The target is a MYND-type domain-containing protein from Phytophthora: MEKNQQQQQQQATGEGPVGIAPCEHCGQPSHKRCSRCKAFSVCRQACMVAVWPKHQPDCDSVVNARKQINRRTLDVYDKYGVKEPPGRGSTMDVDKKLDFFLEMLKVHDLSSPENKDLTQSEKMLMNCCFNNTYRHAAGTFTASEFDTLKALMRAHQVGVSNQPPK

The starting design is a 90-residue minibinder: MSRKNLTIDEVIEALEELLEELEKAIKEDPEKAEEIIDEAIEVLEDNSKSIGKKVSEYYVKQLEEARKESLDAAYAALSKAIFYLDVYGP

Computed backbone of the complex, before any changes:
């Protein structure tokens, strides 16, 4: 049975790869993450049980942030009448594709006022979603169209929180 | 072979290649992933003239701090460096 709806939602939000990280309890390398928040490295159930009281507040915070990001993402999808981000072969009007990706980038943008007061784990989630959206756009547009998106990002000050301090 | 005296565009291209390799390695080969992070740092350091010394030092520091936390964090830090150079770079 094809039941990876949670994976489909993650693909729809453009989340980054899940790498190897030390388990937060025992330190052993693990590909596994907390099944609730997806942001906390743990290798097995016994380790999760041991660290749960320490982890739970951050877990709840990340889960809520992920839900809000997903809702905002689906609102943008609905606005543009799509079920997934347009790809290279999309027949969507180029100006609409540019607006779509600009809006998606703003959803994940740590510079946006809606995204202030985030925990470090929430900021990492937002940054991963932002970068995945950016990379998807780079694969969708021609070089000239992508230059136009970058100019729009500069004009709207999208992603400026990633700059080195002055 | 030294990756020195690259233009900003060549630095971006090199880092994008490394990011793609890192994405594959972090799932299957953590020793290779660490080598790739080392290479990304060398590209940033060796090309500080093109990208700016302050920019180079900042992203090298970000990568070194991120890799201590996880390979996922290192991937995110490299992505941020590429984004900055590509959109807001000198």
């Amino acid at each position: 049975m094809e039941k990876n709806q949670q994976q489909q939602q993650q693909q729809a939000t453009g989340e980054g790869p899940v790498g190897i990280a030390p388990c937060e309890h025992c330190g052993q390398p693990s590909h596994k993450r907390c099944s609730r928040c997806k942001a906390f490295s743990v290798c097995r159930q016994a380790c999760m049980v041991a660290v749960w009281p320490k982890h739970q507040p951050d877990c709840d915070s990340v889960v809520n942030a992920r839900k809000q990001i997903n809702r905002r993402t689906l609102d943008v999808y609905d606005k543009y009448g799509v079920k997934e981000p347009p790809g290279r072969g999309s027949t969507m009007d180029v100006d609409k594709k540019l607006d779509f990706f600009l809006e998606m980038l703003k959803v994940h943008d740590l510079s946006s006022p809606e995204n202030k007061d985030l925990t470090q784990s929430e900021k990492m989630l937002m940054n991963c979603c932002f970068n995945n959206t950016y990379r998807h756009a780079a694969g969708t547009f021609t070089a000239s169209e992508f230059d136009t998106l970058k100019a729009l990002m500069r004009a709207h000050q999208v992603g400026v929180s990633n700059q080195p301090p002055k | 072979m030294s990756r020195k005296n690259l233009t900003i565009d060549e630095v971006i291209e090199a880092l994008e290649e490394l990011l793609e390799e890192l994405e594959k390695a972090i799932k299957e080969d953590p020793e290779k992933a660490e080598e790739i992070i080392d290479e990304a740092i060398e590209v940033l350091e060796d090309n500080s003239k093109s990208i700016g010394k302050k920019v180079s030092e900042y992203y090298v520091k970000q990568l070194e701090e991120a890799r201590k936390e996880s390979l996922d964090a290192a991937y995110a830090a490299l992505s941020k460096a590429i984004f900055y150079l590509d959109v807001y770079g000198p």

The site combines a helical face of the target (including F130, Y134, R135, K150 and M153) with loops around its P17 to I20, R33 and V158 to K166. The binder lays helix 4 against that face, while helices 1 and 3 reach the loops. Below, target residues are identified as such; all others are the binder's. All structures and outcomes are computed rather than measured, and real binding may differ.

## Trial 1

K27T, Y84H and V87H alter a backbone hydrogen bond partner of target H31, a ring against target Q163 and P164, and a valine against target Y134, K150 and M153. This variant is predicted to bind far worse than the start, which remains the current lead. No reliable pose emerges to show why.

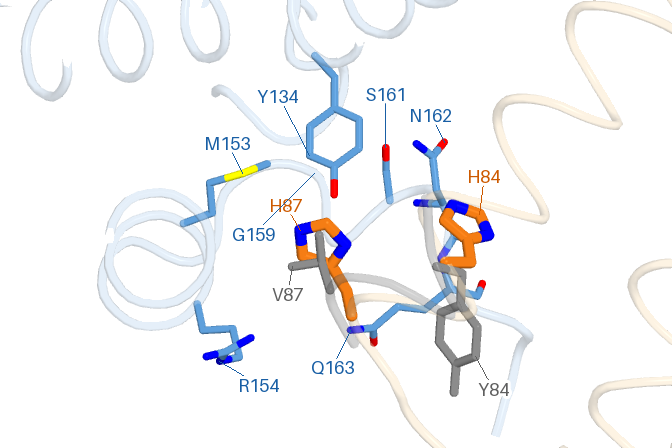
V87H and Y84H are overlaid on the earlier pose near target Y134, M153 and Q163, with old side chains gray, new ones orange and target residues blue. These views use one predicted model apiece and draw its polar contacts as dashes; the text counts only contacts that most of the models share.

## Trial 2

D72Y replaces an aspartate that pairs with target R33 and hydrogen-bonds to target G19; Y75V shrinks a ring against target P17. With both in place, modelled engagement is worse than the current lead's. Y72 only touches target V18, while V75 and E23 lose target P17. The missing salt bridge may contribute.

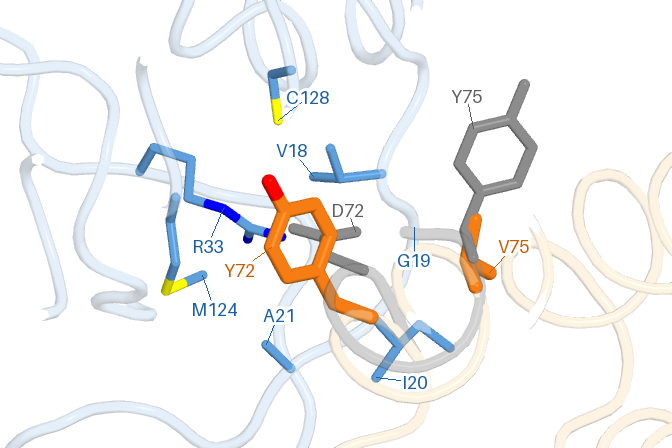
D72Y and Y75V appear with target V18, G19 and R33.

## Trial 3

F83K replaces a ring nestled among target F130, Y134, M153 and G159. Y88M replaces a tyrosine hydrogen-bonded to the target backbone at M153 and V158. Together they make a much poorer predicted binder, with no dependable pose. Putting charge in a nonpolar patch is plausibly costly.

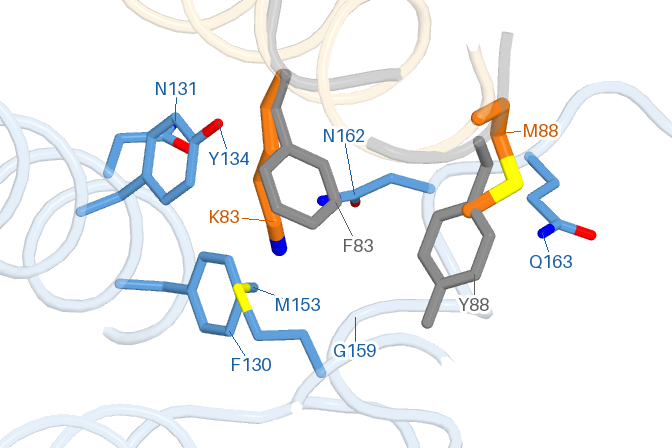
Y88M and F83K are overlaid on the earlier pose near target F130, Y134 and M153.

## Trial 4

E23K reverses a charge paired with target R135, Y58W enlarges a ring on target P164 and P165, and Y75F removes the hydroxyl from a ring against target P17. This binder is predicted to outbind the current lead, and replaces it. W58 keeps both prolines, K23 has no lasting contact, and F75 grazes target N131. K27 and D72 gain contacts around target P17 and V18. The broader tryptophan may cover the prolines better, but no substitution is isolated.

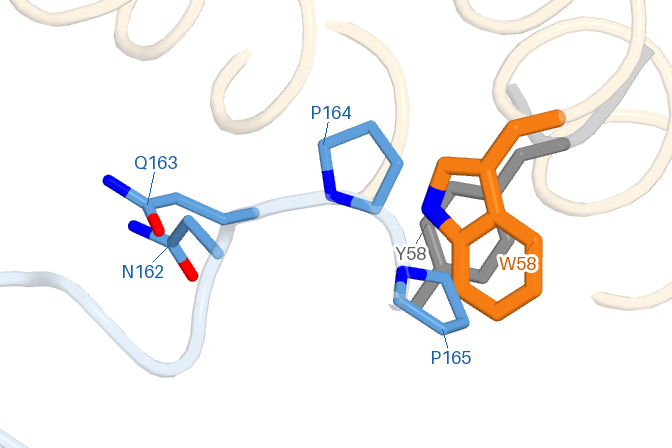
Y58W appears with target P164 and P165.

## Trial 5

W58F, K80E and Y88F change the ring on those prolines, a lysine against target N162, and the tyrosine bonded to the target backbone. The computed interface binds far worse than the current lead's. Its geometry is uncertain, though phenylalanine cannot supply the hydroxyl's bonds.

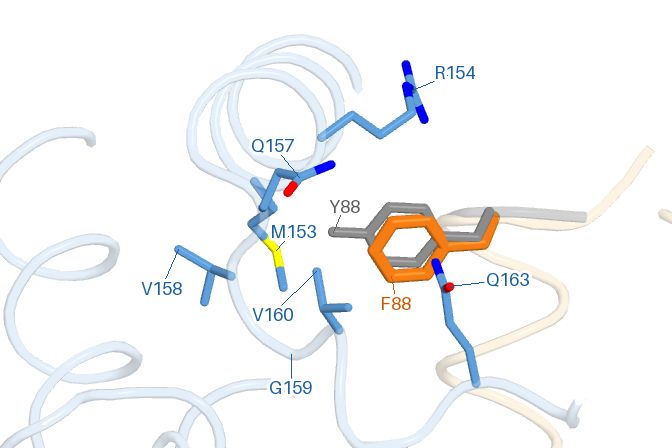
Y88F appears with target M153, R154 and V158.

## Trial 6

E16A removes a salt bridge to target R135, K54A shortens a lysine bonded to the target backbone at P165 and K166, and Y88F again deletes the hydroxyl. With these in place, predicted engagement is much worse. The pose is unresolved, but the polar losses may add up.

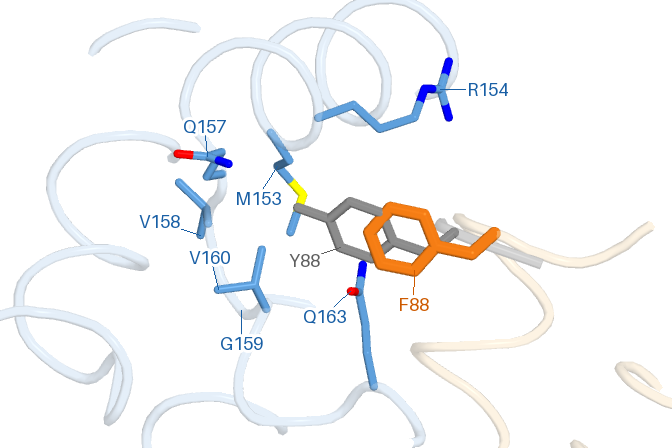
Y88F is overlaid on the earlier pose near target M153 and V158.

## Trial 7

L71K changes a residue grazing target I20, while F83E and Y88I remove the two rings beside target M153. They make a far poorer predicted binder, which cannot be placed reliably. As with lysine, burying a charge at 83 is a likely penalty.

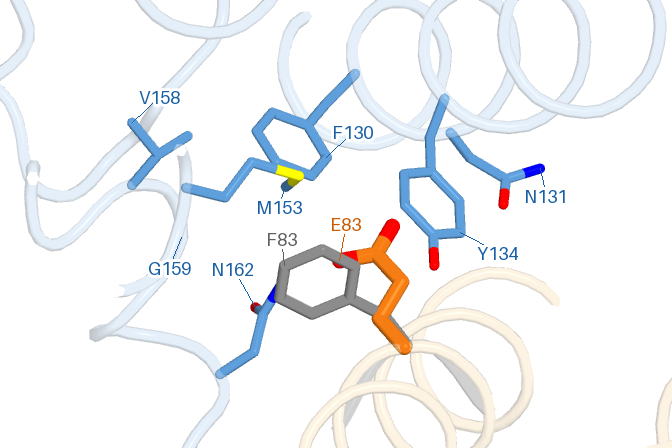
F83E is overlaid on the earlier pose near target F130, Y134 and M153.

## Trial 8

E16P, D72L and D86E alter the salt-bridge partners of target R135, R33 and K150, respectively. This binder is expected to underperform the current lead. All three bridges disappear, although L72 touches target P17 and E86 still hydrogen-bonds to target Y134. Lost charge pairing probably hurts, and proline may also disturb helix 1.

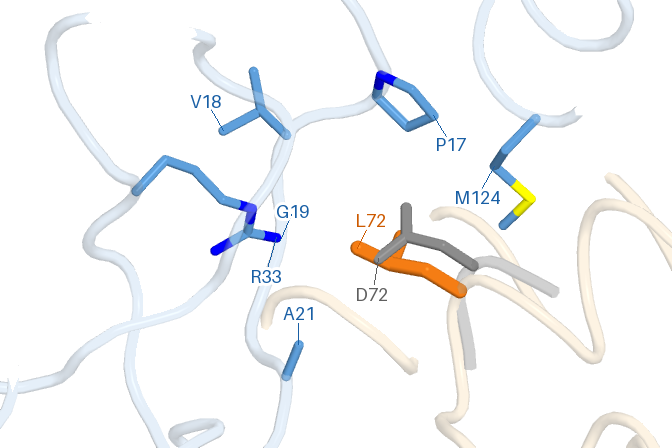
D72L appears with target P17, G19 and R33.

## Trial 9

E20W replaces another partner of target R135, A73M lengthens a residue brushing target M124, and F83L changes the ring in the nonpolar patch. Predicted binding is far worse. M73 rests on target M124, but W20 has no steady contact and L83 keeps only target F130 and Y134. Leucine may underfill the patch.

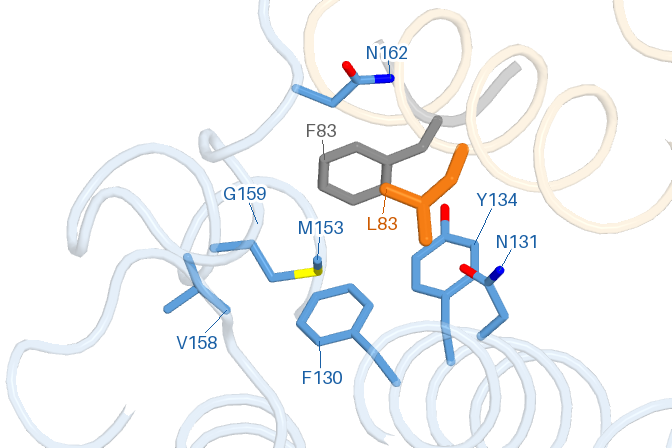
F83L appears with target F130, Y134 and M153.

## Trial 10

E16N neutralizes a partner of target R135, and Y88F removes the hydroxyl facing the target backbone. With both in place, modelled engagement is worse than the current lead's. N16 loses contact, while F88 still lies against target R154, V160 and Q163 without either hydrogen bond. This suggests the ring alone is insufficient, though E16N could share the cost.

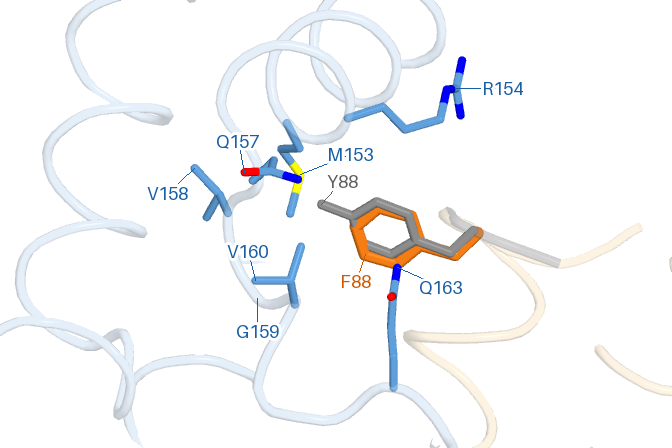
Y88F appears with target M153, V158 and V160.

## Trial 11

W58I removes the ring on target P164 and P165, and V87Y enlarges the valine against target Y134, K150 and M153. The pair makes a much poorer computed binder. Without a trustworthy pose, crowding at 87 is only a guess, though it also fits the earlier histidine.

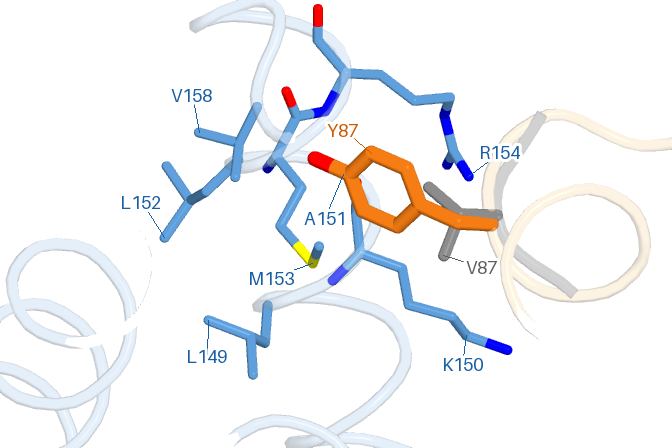
V87Y is overlaid on the earlier pose near target K150, M153 and R154.

## Trial 12

I26V trims a residue touching target G19 and backbone-bonded to target I20; K80N changes the lysine against target N162. This binder is predicted to outbind the current lead, and both substitutions carry forward. The contacts stay the same, so they do not explain the gain.

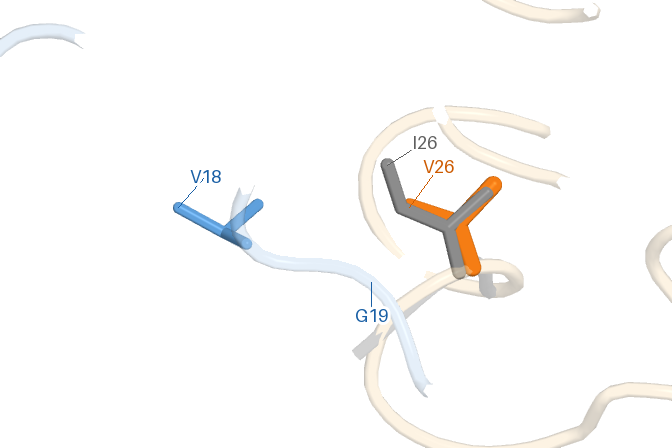
I26V appears with target V18 and G19.

## Trial 13

D72T changes the partner of target R33, and Y84I the ring against target Q163 and P164. The interface is expected to bind worse than the current lead's. T72 bonds only to the backbone of target P17, and I84 shifts to target N162 and Q163. Losing the salt bridge is again a plausible cause.

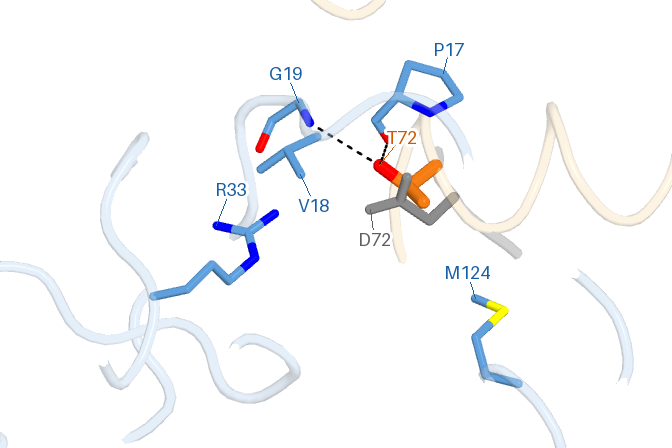
D72T appears with target P17, G19 and R33.

## Trial 14

L19H changes a leucine skimming target R135, W58M the ring on the target's prolines, and Y88Q the backbone-bonding tyrosine. With these in place, predicted engagement is far worse. No clear pose results; flexible chains may be poor replacements for the two rings.

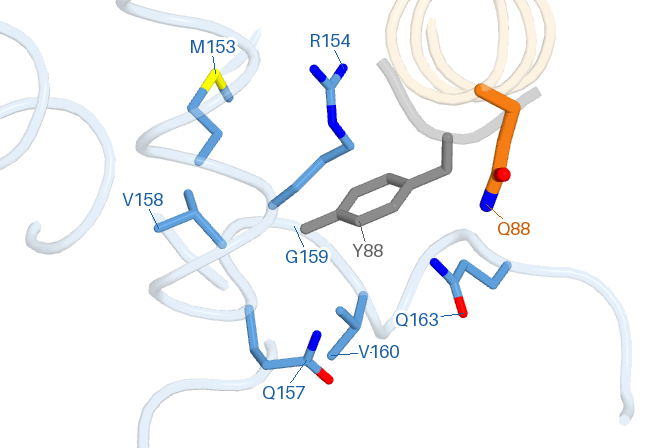
Y88Q is overlaid on the earlier pose near target M153, R154 and V158.

## Trial 15

L19Y enlarges that same leucine, and S79D replaces a serine against target N131. They make a better predicted binder, which becomes the current lead. Y19 lies against target R135 and hydrogen-bonds to it, while D79 keeps target N131 and forms a salt bridge with the same arginine. Holding it with both a ring and a carboxylate probably helps.

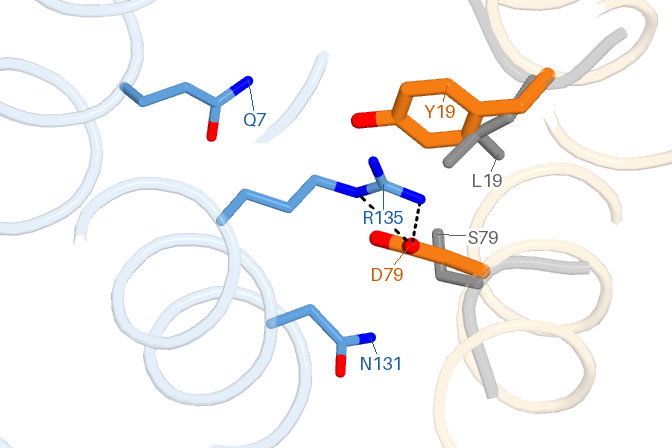
S79D and L19Y appear with target N131 and R135.

## Trial 16

D79N neutralizes this new partner of target R135, and Y88R replaces the tyrosine bonded to target M153 and V158. The binder is predicted to fall far below the current lead. N79 trades its salt bridge for a hydrogen bond, and R88 makes only glancing contacts, perhaps repelled by target R154.

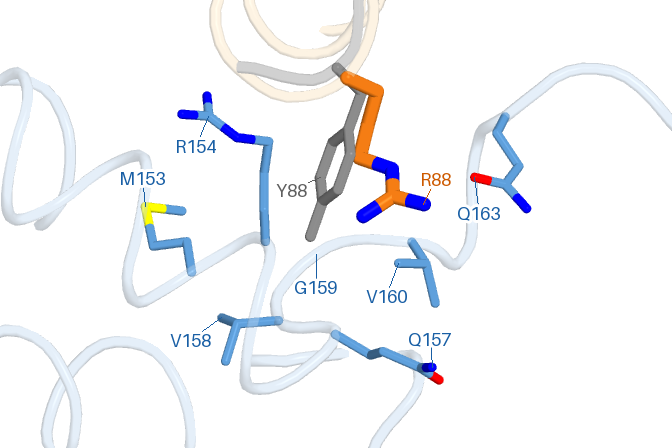
Y88R appears with target R154, V160 and Q163.

## Trial 17

N80Q lengthens a residue now hydrogen-bonded to target N127 and N131, and F83Y adds a hydroxyl to the ring in the nonpolar patch. Computed binding is worse than the current lead's. Q80 loses target N131, and Y83 bonds to the backbone of target G159 but loses target M153. Either larger side chain may fit less well.

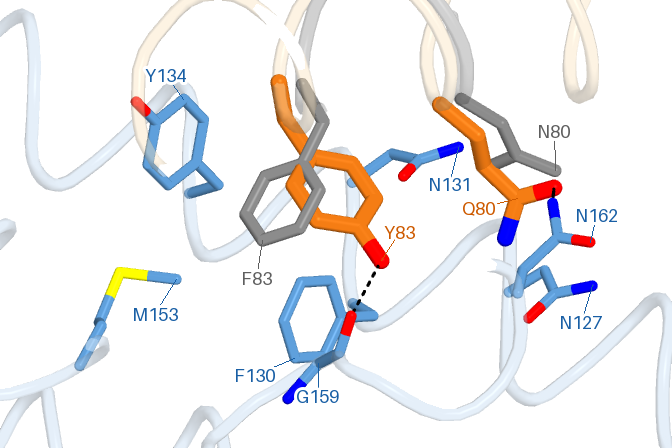
F83Y and N80Q appear with target N127, F130, Y134 and G159.

## What the target wants

The best design overall comes from trial 15: MSRKNLTIDEVIEALEELYEELKKAVKEDPEKAEEIIDEAIEVLEDNSKSIGKKVSEWYVKQLEEARKESLDAAFAALDNAIFYLDVYGP

It carries L19Y, E23K, I26V, Y58W, Y75F, S79D and K80N. Its interface is confidently modelled, and it is predicted to bind far better than the start.

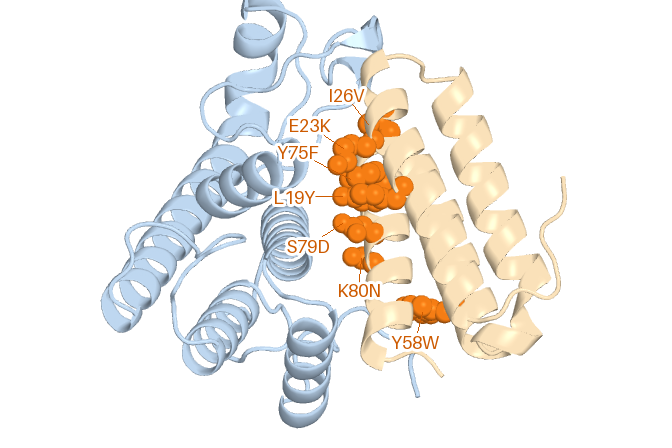
The final complex shows the target in pale blue, the binder in pale orange, and side chains that differ from the start as orange spheres.

Because substitutions always come in groups, preferences at single positions are inferences. The predictions favor a helix 4 with phenylalanine at 83 in the target's nonpolar patch, compact valine at 87, and tyrosine at 88 bonding to the target backbone. They favor aspartates at 72, 79 and 86, facing target R33, R135 and K150, and asparagine at 80. Around this core, they favor tyrosine at 19 beside target R135, valine at 26 against the target's G19 loop, and broad rings at 58 and 84 on the target's prolines. They disfavor charge or a different size at 83, bulk at 87, loss of the carboxylate at 72, and every tested replacement for Y88.